# Sequence changes in a minibinder against a Mucilaginibacter metal-sulfur cluster assembly factor

The target was a metal-sulfur cluster assembly factor from Mucilaginibacter.

Target sequence: MIEIAITDPQYQEKLLLMEMLSIVKDPELDLNIVDLGLIYGVSFDLQEKKISILMTLSTPACPAGDYIRSAVEMTAEKAFPAFTIAIEITFTPAWSADMISEMGRQELGW

Starting binder sequence: NKKKYIDYEKLSEIFDKALEEAEEIIENNDFDEVIEKYGDLAEEAYEIMKEELGMEERDAYRIKKALAILMVPQLKEALKKKAEKQ

Predicted structure:
Amino acid sequence: MIEIAITDPQYQEKLLLMEMLSIVKDPELDLNIVDLGLIYGVSFDLQEKKISILMTLSTPACPAGDYIRSAVEMTAEKAFPAFTIAIEITFTPAWSADMISEMGRQELGW
Amino acid sequence: NKKKYIDYEKLSEIFDKALEEAEEIIENNDFDEVIEKYGDLAEEAYEIMKEELGMEERDAYRIKKALAILMVPQLKEALKKKAEKQ
């Protein structure tokens, strides 16, 4: 789960985006993608009006990959309609269950 | 077997309709009435999302919170407009 420094000049915008993204669920793991730790980073370019989201999937062959990407894009666009959304999928580092938040582990019964 | 997939396109349509109705509430009501009617609208949208999207309670609750976040700019504008009355 990413950490957003309270000194970040876009702290409030990033918190809002992460809260909105928590409505997106991974249908394979039955947990929202923020608690799963699938979001590696977010950034706002205020001049270009662009939000970049760096994220991963539970596996490179995740059958729900297109669904999750589309849900992330739609959700971010709803939250920030004046911005364009760029999503980058990476597997470096590879996702692992260690990335699941404490709250996510409780919901999964771990 | 369980419904695992949320139809986010339909969710977006539900959000758009709710935000449009929220604007009508702001235009047609006094400030005290706006707050109450916003709560009623959010609750109504929550029930629609549970039924039409087939969501579990925890998922629907997160989406209700997301809708409330989207409604904040409209509510702030309504507060500003009401404050400009004397």

All structures and shifts in binding were predicted computationally, and none was confirmed by measurement.

## I69A

Compared with the starting sequence, I69A was predicted to bind better, and it became the parent sequence. Ile69, in the binder's third helix, had packed against target Leu16, Glu19 and Met20, whereas alanine reached only Glu19. Binder Phe15 gained contact with target Met20 and binder Arg62 with target Asn32, although binder Lys65 lost its salt bridge to Glu19. The smaller side chain may have let neighbouring residues settle closer.

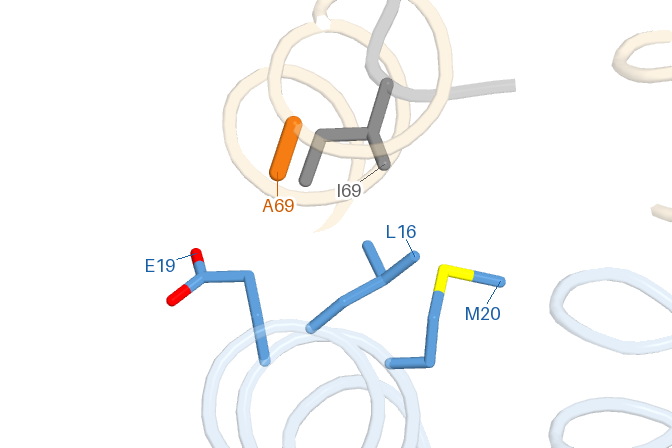
I69A beside target Leu16, Glu19 and Met20, with the old side chain gray, the new one orange and target residues blue. Dashes in these pictures mark polar contacts in a single prediction; the text follows the consensus of the predictions, so the two can differ.

## L11M/R58A/A66V/A69V

With L11M/R58A/A66V/A69V, predicted binding deteriorated sharply, and the mutant was discarded. No reliable complex emerged. Binder Arg58 had formed salt bridges with target Asp30 and Glu107, which alanine cannot do, and the valines added bulk where binder Ala66 and Ala69 faced target Glu19. Either could have contributed.

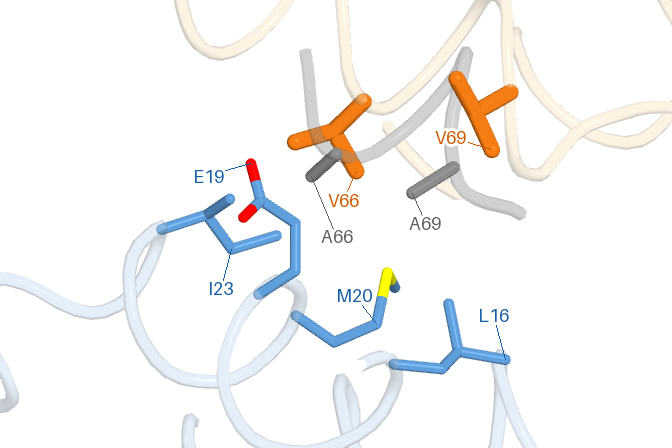
A66V and A69V laid onto the parent's pose, near target Leu16, Glu19, Met20 and Ile23.

## Y8P/F15S/R62K/K65Y

Modelled binding dropped steeply with Y8P/F15S/R62K/K65Y, leaving the parent in place. The binder's position became uncertain. In its first helix, Tyr8 had hydrogen-bonded to the backbone of target Ile23 and Lys25 while packing against Ile23, Val24, Tyr67, Ala71, Met74 and Thr75. Binder Phe15 had covered target Met20 and Lys78. Losing these rings was a plausible cause, though the changes were not separated.

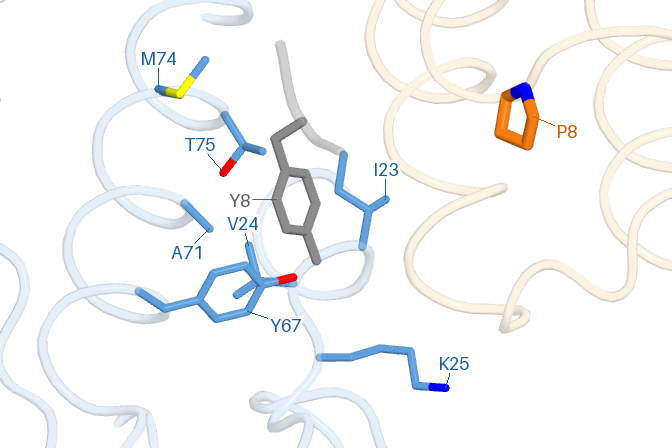
Y8P laid onto the parent's pose, among target Ile23, Val24, Lys25, Tyr67, Ala71, Met74 and Thr75.

## Y8R

Y8R alone was predicted to be very harmful to binding and was rejected. No dependable docking arrangement remained. Arginine can donate hydrogen bonds, but its flexible, charged side chain probably could not replace a ring that filled a largely nonpolar site and presented a hydroxyl to the target backbone.

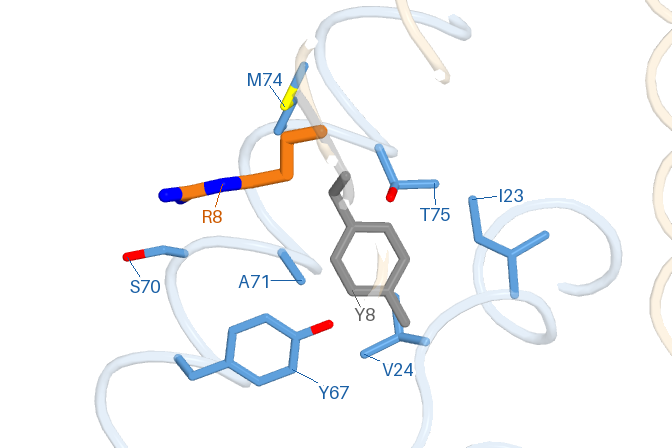
Y8R with target Ile23, Val24, Tyr67, Ala71, Met74 and Thr75.

## E21K

E21K was predicted to help binding and was carried forward. Neither residue at this position in the binder's first helix touched the target consistently, so the contacts did not explain the gain.

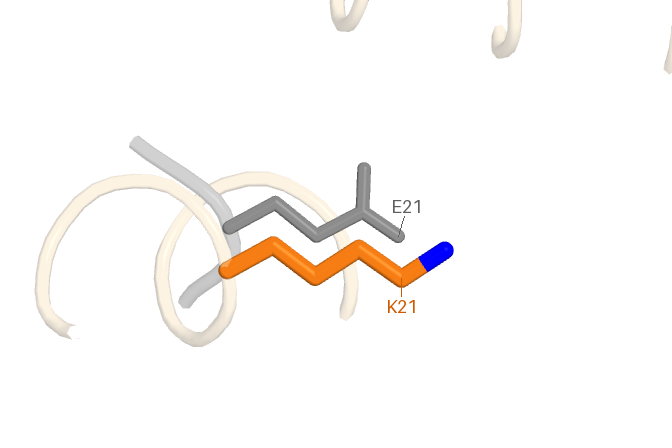
E21K, with no target residue close enough to draw.

## Y5L/D59E/L70F

Y5L/D59E/L70F was likely a far poorer binder than the parent sequence and was set aside. Binder Leu5 kept tyrosine's contacts with target Pro27 and Tyr67. Binder Glu59 retained the salt bridge to target Lys25 but brought negative charge near target Asp30, while binder Phe70 lost leucine's contact with target Ala79. Repulsion and altered packing may both have mattered.

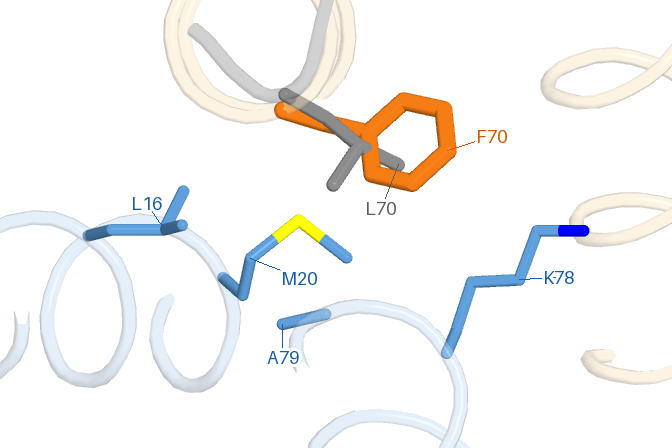
L70F beside target Leu16, Met20, Lys78 and Ala79.

## I6V/K65R/L70A

Set against the parent, I6V/K65R/L70A showed markedly inferior predicted binding and was not kept. Binder Val6 preserved a backbone hydrogen bond to target Tyr67 but lost the packing on target Lys25. Binder Ala70 only grazed the target, where leucine had rested on Met20, Lys78 and Ala79. A salt bridge from binder Arg65 to target Glu19 apparently could not offset the thinner packing.

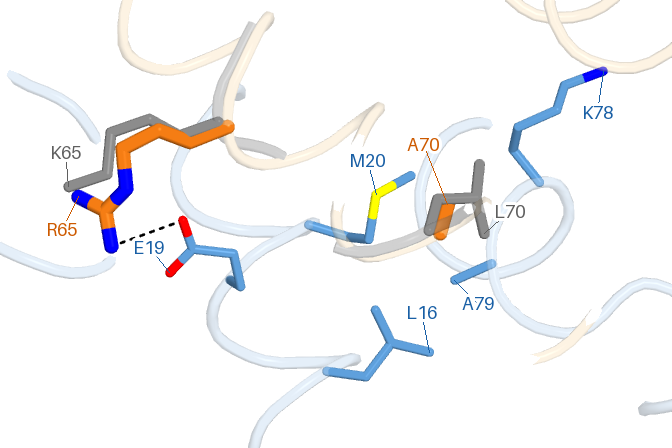
L70A and K65R with target Leu16, Glu19, Met20, Lys78 and Ala79.

## D59A/R62A/A66G/L70Y

Computed binding deteriorated greatly with D59A/R62A/A66G/L70Y, and the parent was retained. The complex could not be modelled with confidence. The alanines removed salt bridges from binder Asp59 to target Lys25 and from binder Arg62 to target Asp35 and Glu107. Glycine may also have loosened the third helix, and tyrosine may have crowded the leucine's site.

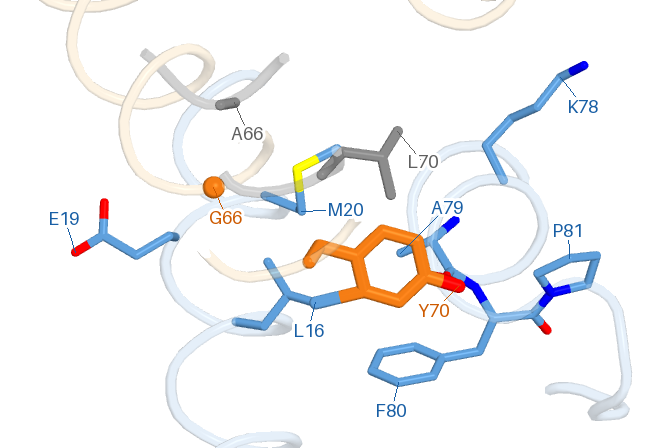
L70Y and A66G near target Leu16, Glu19, Met20, Lys78, Ala79 and Phe80.

## D59F

With D59F, binding fell heavily in the model, and the change was dropped. The mutant had no well-defined placement. A bulky, uncharged ring could not reproduce the salt bridge between binder Asp59 and target Lys25, which suggested that this site called for a short acidic side chain.

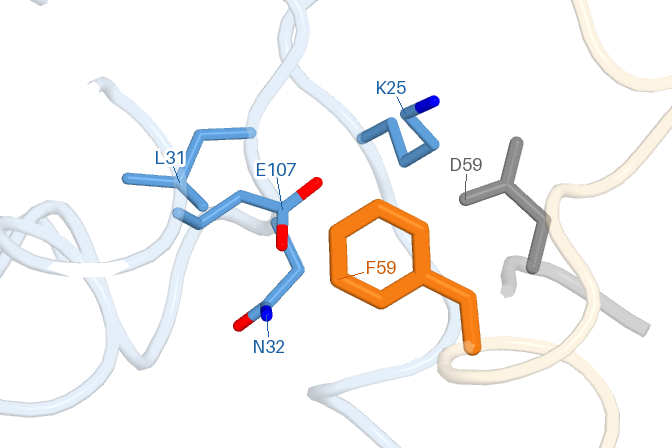
D59F near target Lys25, Leu31, Asn32 and Glu107.

## K4R/R62K/K65L

K4R/R62K/K65L was computed to be highly detrimental to binding and was abandoned. No credible binding mode was found. Binder Lys4 had touched target Pro27, and binder Lys65 had barely reached target Glu19. Lysine at binder position 62 kept arginine's charge but perhaps not its geometry against target Ser22, Asn32, Asp35 and Glu107, although this change was never isolated.

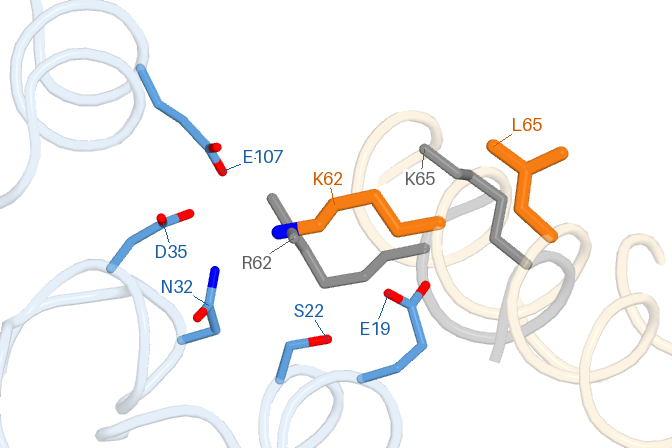
R62K and K65L laid onto the parent's pose, with target Glu19, Ser22, Asn32, Asp35 and Glu107.

## D32E

D32E was predicted to be roughly neutral for binding, so the parent stood. This position in the binder's second helix made no lasting target contact with either acid. Binder Arg58 stopped packing against target Glu107, at no evident cost.

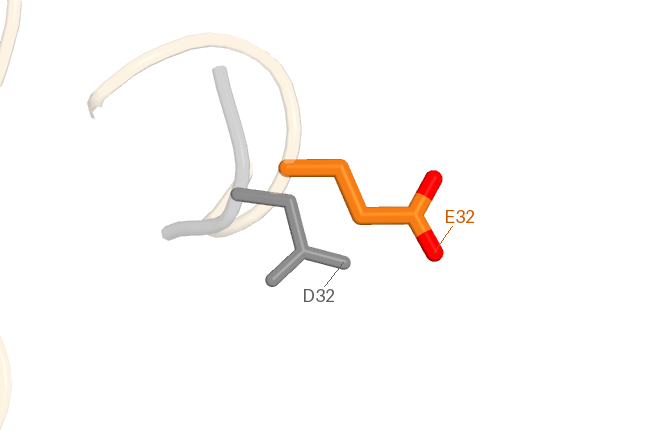
D32E, with no target residue within drawing range.

## I63V/P73Y/E84A

I63V/P73Y/E84A was likely a better binder than the parent sequence and replaced it. Binder Pro73 had scarcely reached target Leu16, whereas tyrosine packed against Glu13, Leu16 and Phe80 and hydrogen-bonded to Glu13. Binder Leu70 also gained contact with target Leu16. Binder Val63 still touched target Ile23, and position 84 stayed clear of the target. The enlarged interface was a plausible explanation, but P73Y was not tested alone.

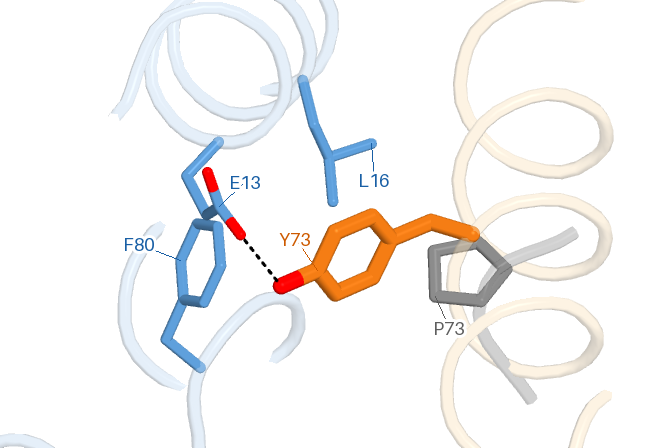
P73Y beside target Glu13, Leu16 and Phe80.

## K3P

The predicted binding of K3P was about the same as the parent's, and it was not adopted. Proline in the binder's N-terminal loop added packing against target Pro27 and Glu28, and binder Lys4 gained a backbone hydrogen bond with Pro27. These extra peripheral contacts brought no clear advantage.

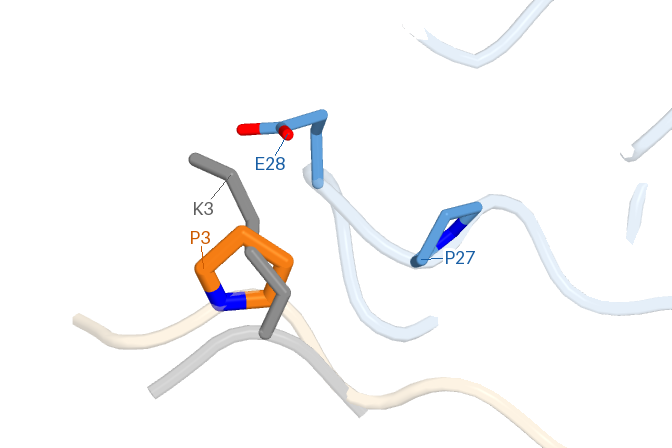
K3P next to target Pro27 and Glu28.

## M49A/R62H/A68F/K81A

With M49A/R62H/A68F/K81A, modelled binding improved, and this mutant became the parent. Only binder position 62 contacted the target steadily. Histidine gave up arginine's salt bridges to target Asp35 and Glu107, but still packed against Ser22 and formed a hydrogen bond to Asn32. Binder Lys65 regained its salt bridge with target Glu19. Arginine's charge pairs were thus dispensable in this background, though no single change could be credited.

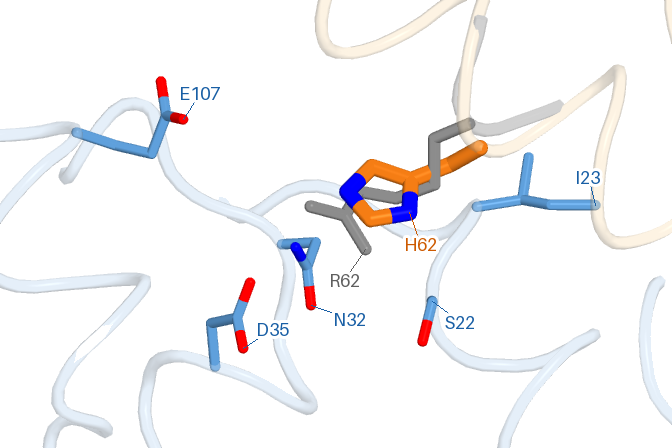
R62H with target Ser22, Ile23, Asn32, Asp35 and Glu107.

## Y5E/L19V/R58M/L70M

Modelled binding declined with Y5E/L19V/R58M/L70M, which was not retained. Binder Glu5 lost tyrosine's packing on target Pro27 and hardly touched Tyr67. Binder Met58 lay against target Glu107 without arginine's salt bridges, binder Met70 traded target Leu16 for Lys78, and binder Val19 lost a marginal contact with Lys78. The missing ring and charge pairs probably contributed.

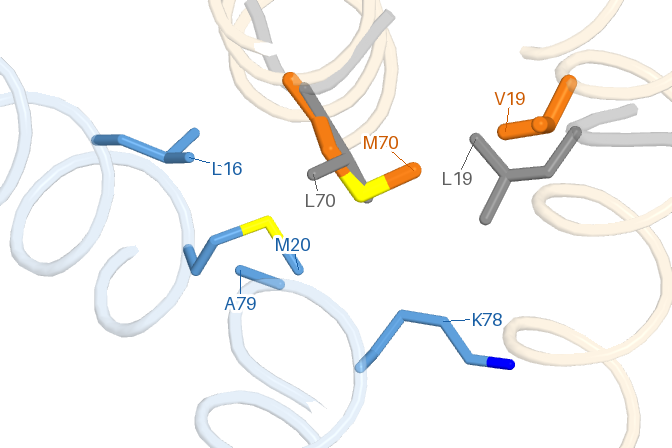
L70M and L19V near target Leu16, Met20, Lys78 and Ala79.

## K2F/D16G/R58L/Y73E

K2F/D16G/R58L/Y73E was predicted to be severely harmful to binding and was rejected. No trustworthy complex was obtained. The mutant lacked the salt bridges of binder Asp16 to target Lys78 and of binder Arg58 to target Asp30 and Glu107. It also replaced binder Tyr73 with an acid that might repel target Glu13.

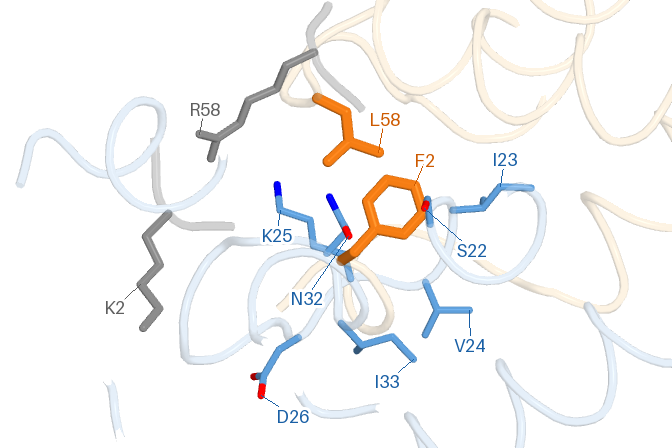
R58L and K2F laid onto the parent's pose, with target Ser22, Ile23, Val24, Lys25, Asp26 and Asn32.

## E51K

E51K made little difference to predicted binding, and the parent was kept. Neither side chain at this position in the binder's second helix engaged the target persistently, consistent with the tolerated charge reversal.

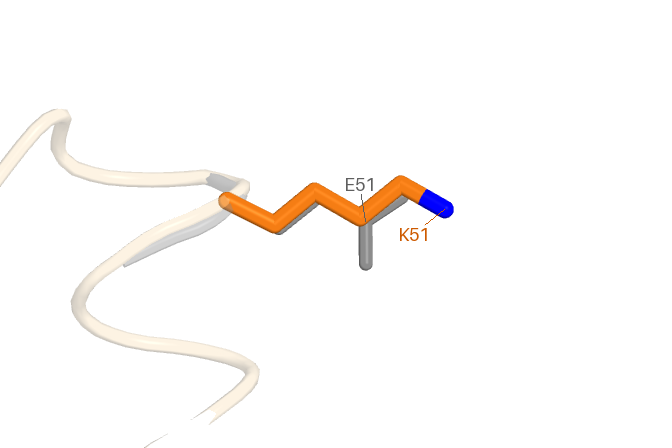
E51K, with no target residue near enough to show.

## The resulting design

The best design carried E21K/M49A/R62H/I63V/A68F/I69A/P73Y/K81A/E84A. It was predicted to bind far better than the starting sequence, through a confidently modelled interface.

Final binder sequence: NKKKYIDYEKLSEIFDKALEKAEEIIENNDFDEVIEKYGDLAEEAYEIAKEELGMEERDAYHVKKALFALMVYQLKEALKAKAAKQ

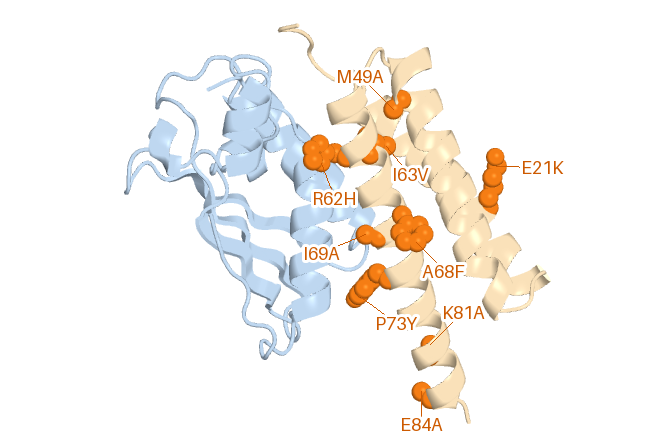
The final complex, with the target pale blue, the binder pale orange and side chains differing from the start shown as orange spheres.

## What the predictions favoured

Single changes gave the clearest guidance. The predictions favoured tyrosine at binder position 8, between target Ile23, Val24, Tyr67, Ala71 and Met74, and aspartate at 59, opposite target Lys25. A basic residue at the former and an aromatic one at the latter were strongly disfavoured. At binder position 69, facing target Glu19, alanine was preferred to isoleucine, and lysine was preferred at 21 for reasons the contacts did not reveal.

The remaining evidence came from combined changes and was less certain. It favoured nonpolar packing from binder Phe15, Ala66 and Leu70 around target Met20, and from binder Tyr5 and Ile6 against target Pro27 and Lys25. It also supported binder Tyr73 against target Glu13, Leu16 and Phe80, and binder His62 beside target Ser22 and Asn32. Complementary charges were favoured at binder Arg58, facing target Asp30 and Glu107, and at binder Asp16, facing target Lys78. Every mutant that replaced Arg58 or Leu70 was predicted to bind worse, so the predictions argued against removing that charge or reshaping that leucine, as well as against adding bulk at binder positions 66 and 69.